# Reading a minibinder interface, substitution by substitution

The starting design is a 65-residue minibinder that lays two helices against a carboxypeptidase regulatory-like domain-containing protein from Pirellulaceae.

Target sequence: MFGCLSLGLLLLTGCGGAATGSVEGTVTVNGAPVNGLELEFVPVAGGGSSMGYTANGGKYQLIVGRGNDQIPTGEYKVAIRVFTEDPNLEIPKFKLGPNYAKLEETELRGTVNGGENTINFDLETKK

Starting binder: SNRIEVFLYRVEEAYERSVEKERRKFKEKGLSPEALEEFLKQLAPKFERHAKRRLRRIEEEAAAQ

On helix 1, the binder's V6, F7, Y9 and R10 cover a patch that includes the target's M51, Y53 and I63. Binder R3, R10 and E12 form salt bridges with target E38, E85 and R66, respectively. Helix 2 follows the target loop from V82 to N88.

All structures and binding changes here are computed, not measured. Each trial makes substitutions in the reference, meaning the best binder so far.

## Helix 1 and the target's strands

Trial 1. Can I order N2Q+V6I+E48K without worrying about losing binding?

Result: No, predicted binding drops sharply. In the reference, N2 hydrogen-bonds to the backbone of target S49 and V64, V6 nestles against target M51, I63 and V64, and E48 has no lasting partner. The variant cannot be placed reliably, so the cause stays unclear.

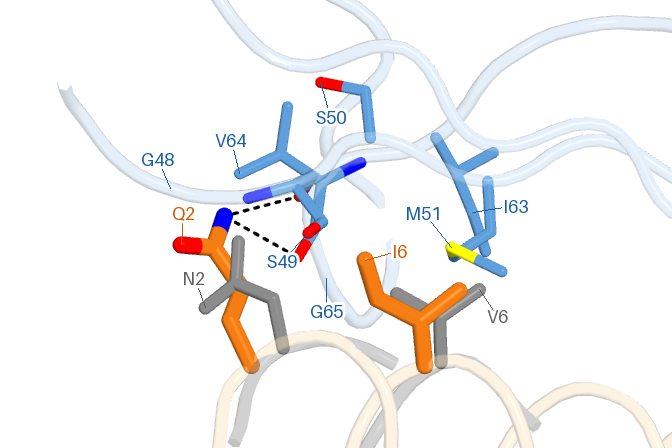
V6I and N2Q near target S49, M51 and V64, with old side chains gray, new ones orange and target residues blue. Throughout, dashed lines are the polar contacts of just the one model drawn; the text counts only contacts that most of the models share.

Trial 2. Is R10Q+E12P+R54Y a stronger binder, a weaker binder or no change?

Result: A much weaker binder in the prediction, with no dependable pose. The charges that paired with target E85 and R66 are gone, as is the arginine beside target F83. Proline may also disrupt helix 1.

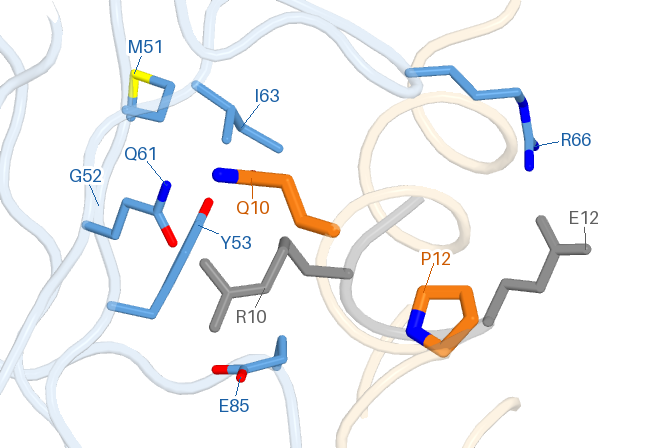
R10Q and E12P, overlaid on the earlier pose, near target Y53, R66 and E85.

Trial 3. Would V6I+L55V+E61D bind better or worse than the reference?

Result: Better, by prediction, and it becomes the reference. I6 keeps valine's partners, target M51, I63 and V64, and its extra carbon may fill that hydrophobic patch more fully. Positions 55 and 61 stay off the interface. Binder R17 gains a salt bridge to target E85, while N2 loses its bond to target V64 and R3 its packing against target E38. Since V6I also appears in trial 1, its companions evidently matter.

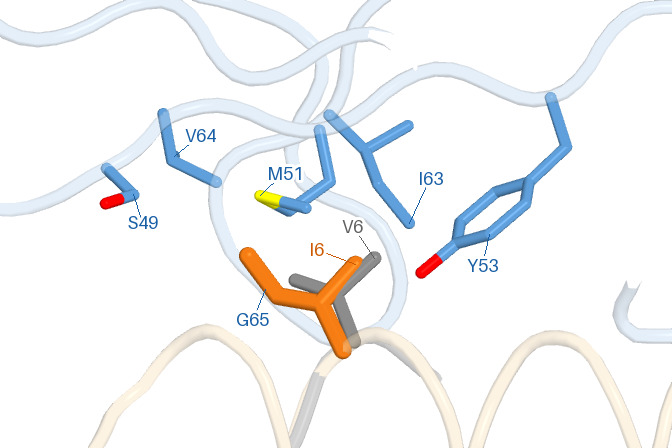
V6I beside target M51, I63 and V64.

## The target's F83 loop and its surroundings

Trial 4. Can I order K29E+R54M without risking binding?

Result: Yes, binding is expected to improve, and both substitutions carry forward. Position 29 has no stable partner either way. M54 rests on target F83 as arginine did. A flexible, uncharged side chain may suit that ring better, though its effect is not isolated.

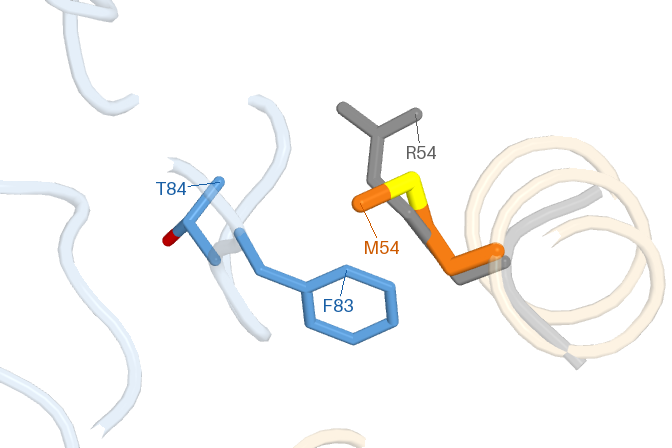
R54M beside target F83 and T84.

Trial 5. Which bin fits Y9S+R10M+K46R: stronger, weaker or unchanged?

Result: Weaker, as modelled. The small S9 only grazes target I63 and R66, which tyrosine covered. M10 keeps arginine's packing but cannot form its salt bridge to target E85. R46 retains lysine's contacts and adds a hydrogen bond to the backbone of target P87, apparently too little to compensate.

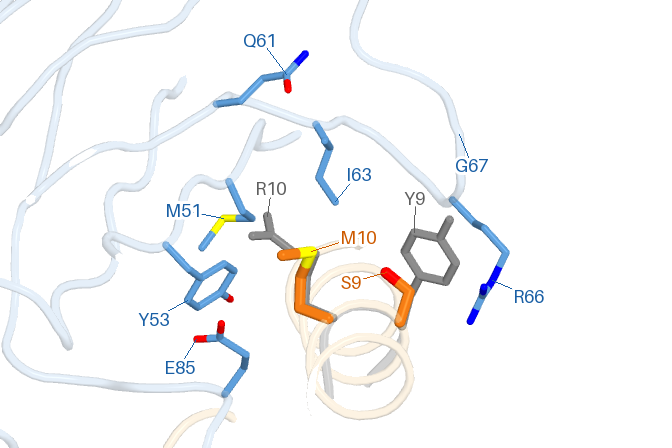
R10M and Y9S near target Y53, I63, R66 and E85.

Trial 6. Would F47W+I58M bind better or worse than the reference?

Result: Far worse, the prediction says. W47 adds target D86 to phenylalanine's contact with P87, and M58 still meets target F83. Binder H50 also gains target D86, but A14 loses it, K46 stops leaning on target P87, and R17 loses its salt bridge. The larger ring may disturb the fit along this loop.

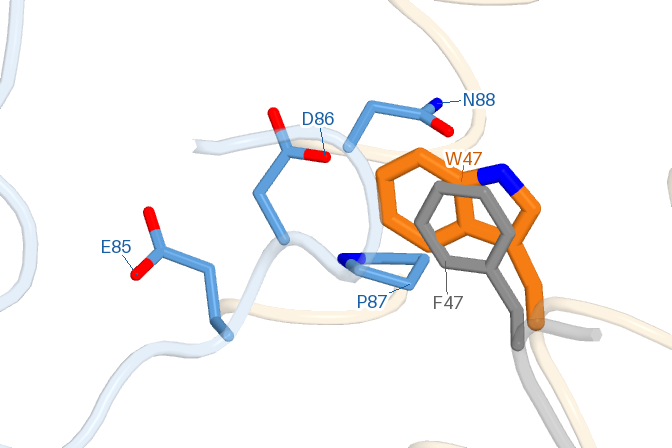
F47W beside target D86, P87 and N88.

Trial 7. Is E12M+H50D safe to order as far as binding goes?

Result: No, computed binding falls steeply and the pose becomes uncertain. Methionine cannot replace E12's salt bridge to target R66. H50 hydrogen-bonded to the backbone of target T84 and lay against P87, and aspartate there may be repelled by the acidic loop.

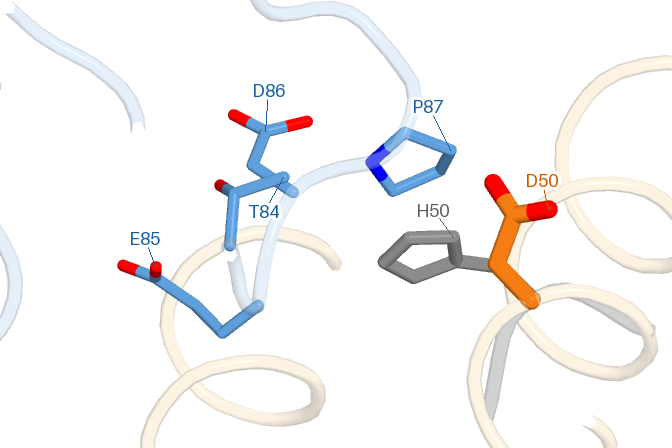
H50D, overlaid on the earlier pose, near target T84, E85, D86 and P87.

Trial 8. Sort R3F+F7T+I58L into a bin: stronger, weaker or no change?

Result: Much weaker by prediction, with no reliable placement. Phenylalanine cannot reproduce R3's salt bridge to target E38. Threonine is probably too small to span target Y53, F83 and E85 as F7 did, and I58L reshapes another contact with target F83.

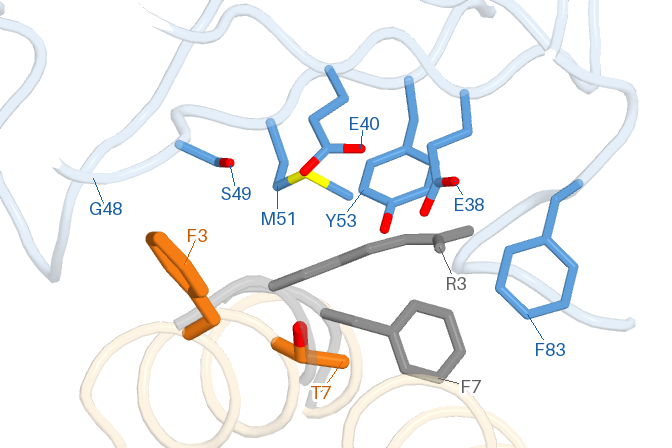
R3F and F7T near target E38, M51, Y53 and F83.

## Around the target's E85

Trial 9. Would V11H+S18A+Q42K bind better or worse than the reference?

Result: Better, as computed, making this the new reference. V11 simply rested against target E85, whereas H11 hydrogen-bonds to its backbone, a plausible source of the gain. Position 18 still only brushes target N88, position 42 remains unengaged, and binder F47 now also reaches target N88.

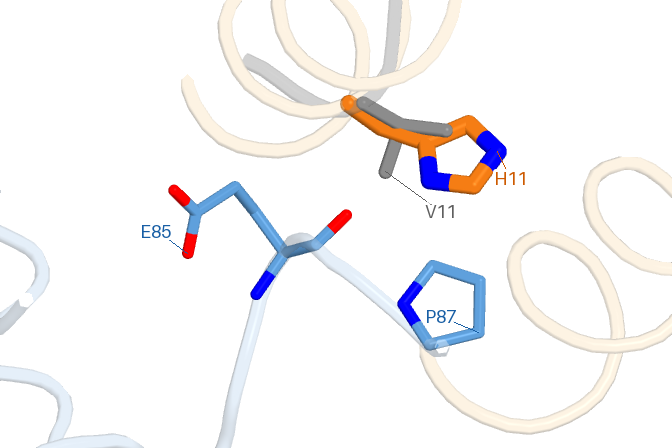
V11H beside target E85 and P87.

Trial 10. Can I order N2Q+R10M+K25E without worrying about binding?

Result: No, predicted binding drops. Q2 keeps the backbone bond to target S49 and adds one to V64, but gives up asparagine's snug fit against target G48 and S49. M10 again lacks the salt bridge, and binder A14 slips off target E85. Position 25 stays clear of the target.

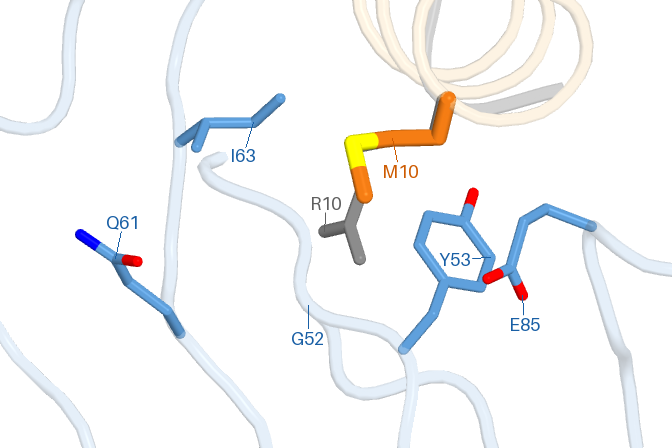
R10M beside target Y53, I63 and E85.

Trial 11. Is K21D+P45G stronger, weaker or unchanged?

Result: No real change is predicted, so the reference stays. Neither position engages the target before or after. Binder A14's contact and R17's salt bridge with target E85 both disappear, suggesting that they are dispensable.

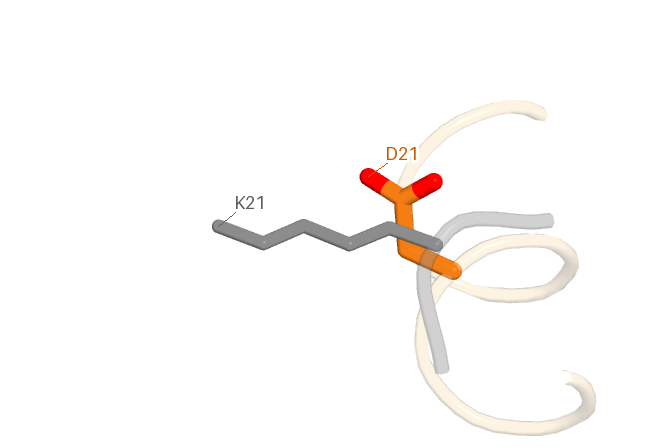
K21D, with no target residue close enough to draw.

Trial 12. Would N2Q+H11S+R53K bind better or worse than the reference?

Result: Worse, in the model. The short S11 hardly reaches target E85 and loses histidine's backbone bond, consistent with that bond being useful. However, Q2 also loses contact with target G48 while holding on to S49. Position 53 has no regular partner either way.

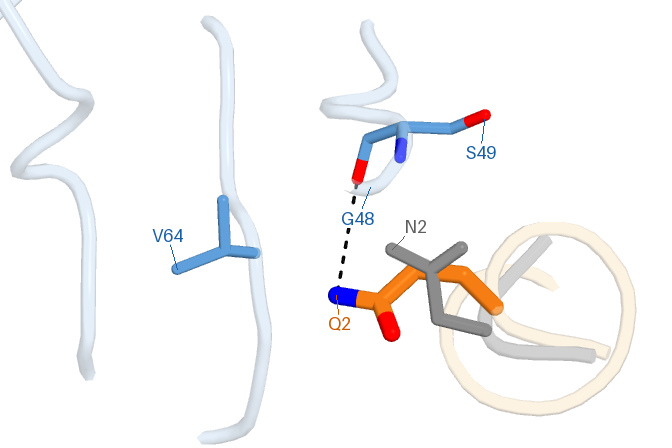
N2Q beside target G48, S49 and V64.

## The edges of the interface

Trial 13. Can I order E12G+M54F+R57H without losing binding?

Result: No, a large loss is predicted. G12 gives up the salt bridge to target R66, and H57 loses arginine's hold on the target's V82 backbone and F83 ring. F54 keeps target F83 and reaches E38, while binder I58 leaves F83 and R3 leaves target R81. New links from binder R3 to target E40 and binder H50 to target F83 apparently cannot compensate.

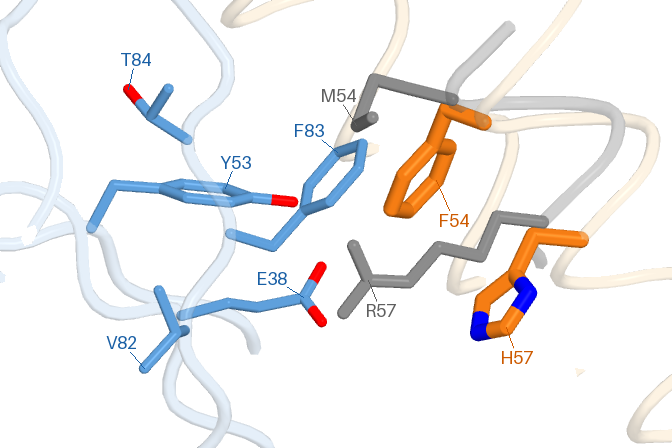
M54F and R57H near target E38, V82 and F83.

Trial 14. Where does Y15H+K27A belong: stronger, weaker or no change?

Result: No change is expected, and neither substitution is kept. Both positions lack lasting contact with the target before and after, which probably explains their tolerance.

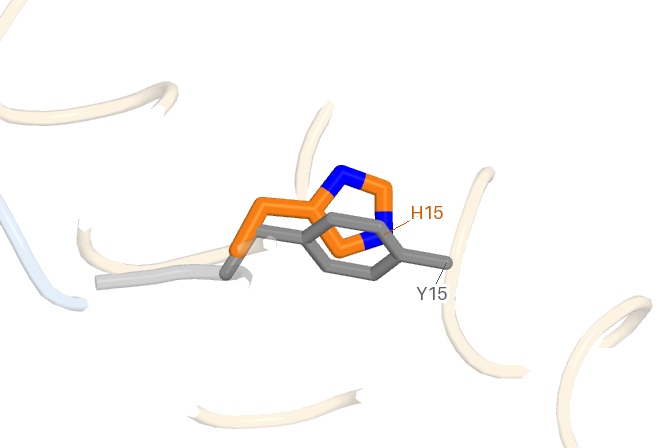
Y15H, with no target residue near enough to show.

## Charged contacts and their neighbours

Trial 15. Would R3Y+R10E+K46R bind better or worse than the reference?

Result: Far worse by prediction, with no trustworthy pose. The arginines that paired with target E38 and E85 are both gone, and E10 would put like charge beside the latter. K46R keeps the positive charge near target P87 and N88, so it seems the less likely cause.

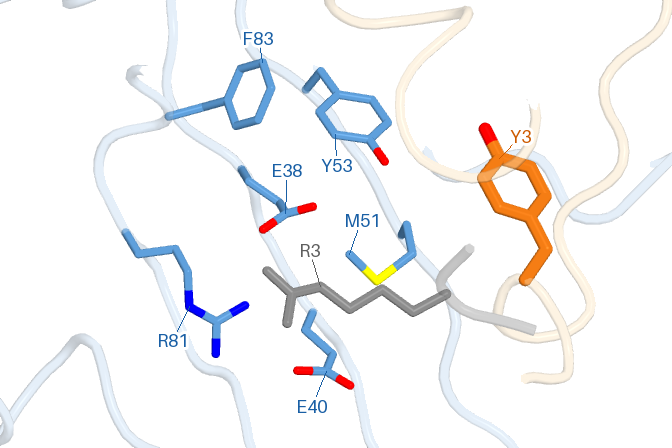
R3Y near target E38, M51 and R81.

Trial 16. Is K46E+F47L safe to order as far as binding goes?

Result: No, modelled binding drops sharply and the placement is unresolved. K46 and F47 both met target P87 and N88. Glutamate brings negative charge toward an acidic loop, and leucine lacks a flat ring to lay against proline. Either could contribute.

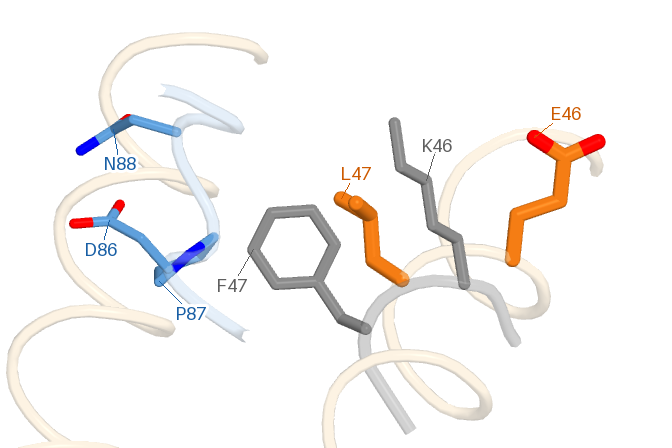
F47L and K46E near target D86, P87 and N88.

Trial 17. Sort R10M+P45G+E59R into a bin: stronger, weaker or no change?

Result: No change is predicted, so the reference stands. M10 retains contact with target Y53, I63 and E85 without the salt bridge, and binder A14 and R17 also let go of target E85. Positions 45 and 59 remain unengaged. The bridge therefore looks nonessential, and the losses in trials 5 and 10 cannot be pinned on R10M alone.

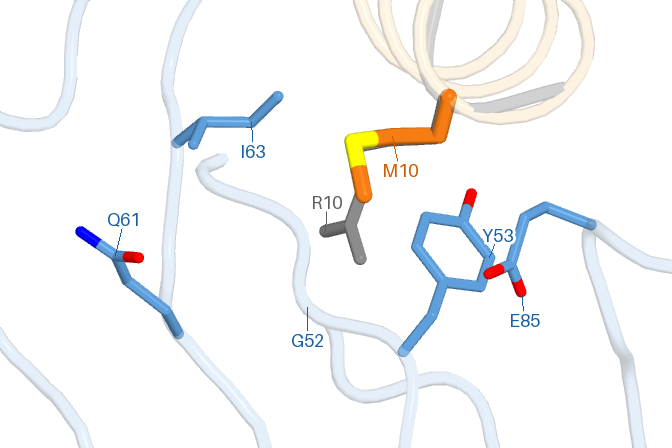
R10M near target Y53, Q61, I63 and E85.

Trial 18. Would R10N+Q65E bind better or worse than the reference?

Result: Far worse, as computed. N10 loses both the salt bridge and contact with target I63, which methionine preserved, so reach may matter here. E65 loses glutamine's faint touch on target E104. The binder's N2, R3 and A14 also stop resting against target S49, R81 and E85, respectively.

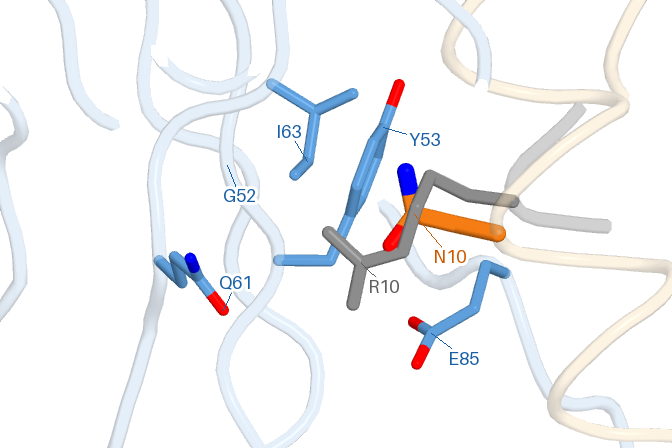
R10N beside target Y53, I63 and E85.

Trial 19. Can I order N2R+R3Y+H11N without worrying about losing binding?

Result: No, predicted binding falls steeply, and no credible pose emerges. The substitutions replace N2 against target G48 and S49, R3 opposite target E38, and H11 at the backbone of target E85. Their separate effects cannot be told apart.

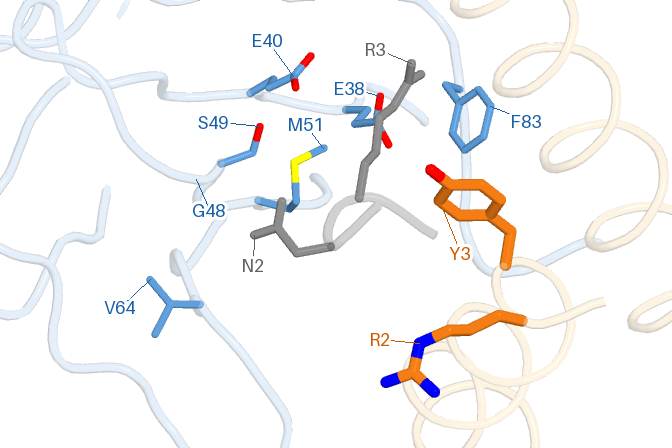
R3Y and N2R, overlaid on the earlier pose, near target E38, S49 and M51.

## What this target wants

The best design comes from trial 9 and carries V6I+V11H+S18A+K29E+Q42K+R54M+L55V+E61D. It is predicted to bind far better than the start, with a confidently modelled interface.

Final binder: SNRIEIFLYRHEEAYERAVEKERRKFKEEGLSPEALEEFLKKLAPKFERHAKRMVRRIEEDAAAQ

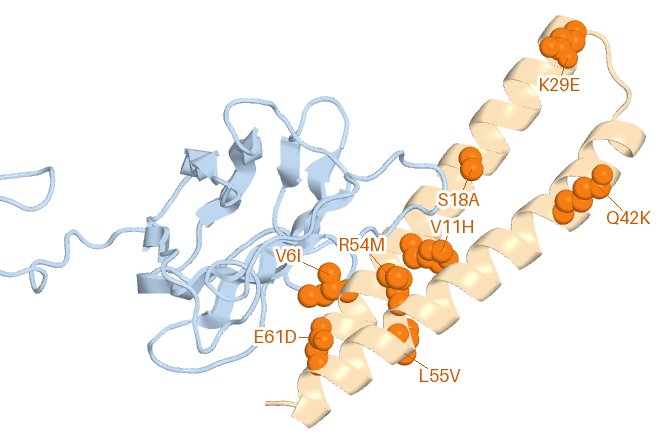
The final complex, with the target pale blue, the binder pale orange and side chains that differ from the start as orange spheres.

Every trial combines substitutions, so preferences at single positions are inferences. On helix 1, the predictions favor hydrophobic I6 and aromatic F7 and Y9 over the target's M51, Y53 and I63 patch. Position 10 seems to need a long side chain that reaches target I63: arginine is retained, and methionine is tolerated in one combination. Around these, the favored designs keep R3 opposite target E38, E12 opposite target R66, and N2 and H11 hydrogen-bonded to the target's backbone.

On helix 2, the predictions favor K46, F47 and H50 along the loop around target P87. Against target F83 they favor nonpolar M54 and I58, with R57 long enough to bond to the backbone of target V82.

The combinations that fare poorly suggest avoiding acidic residues at binder positions 10, 46 and 50, aromatics at 3 and 54, small side chains at 7, 9 and 11, tryptophan or leucine at 47, and loss of the negative charge at 12.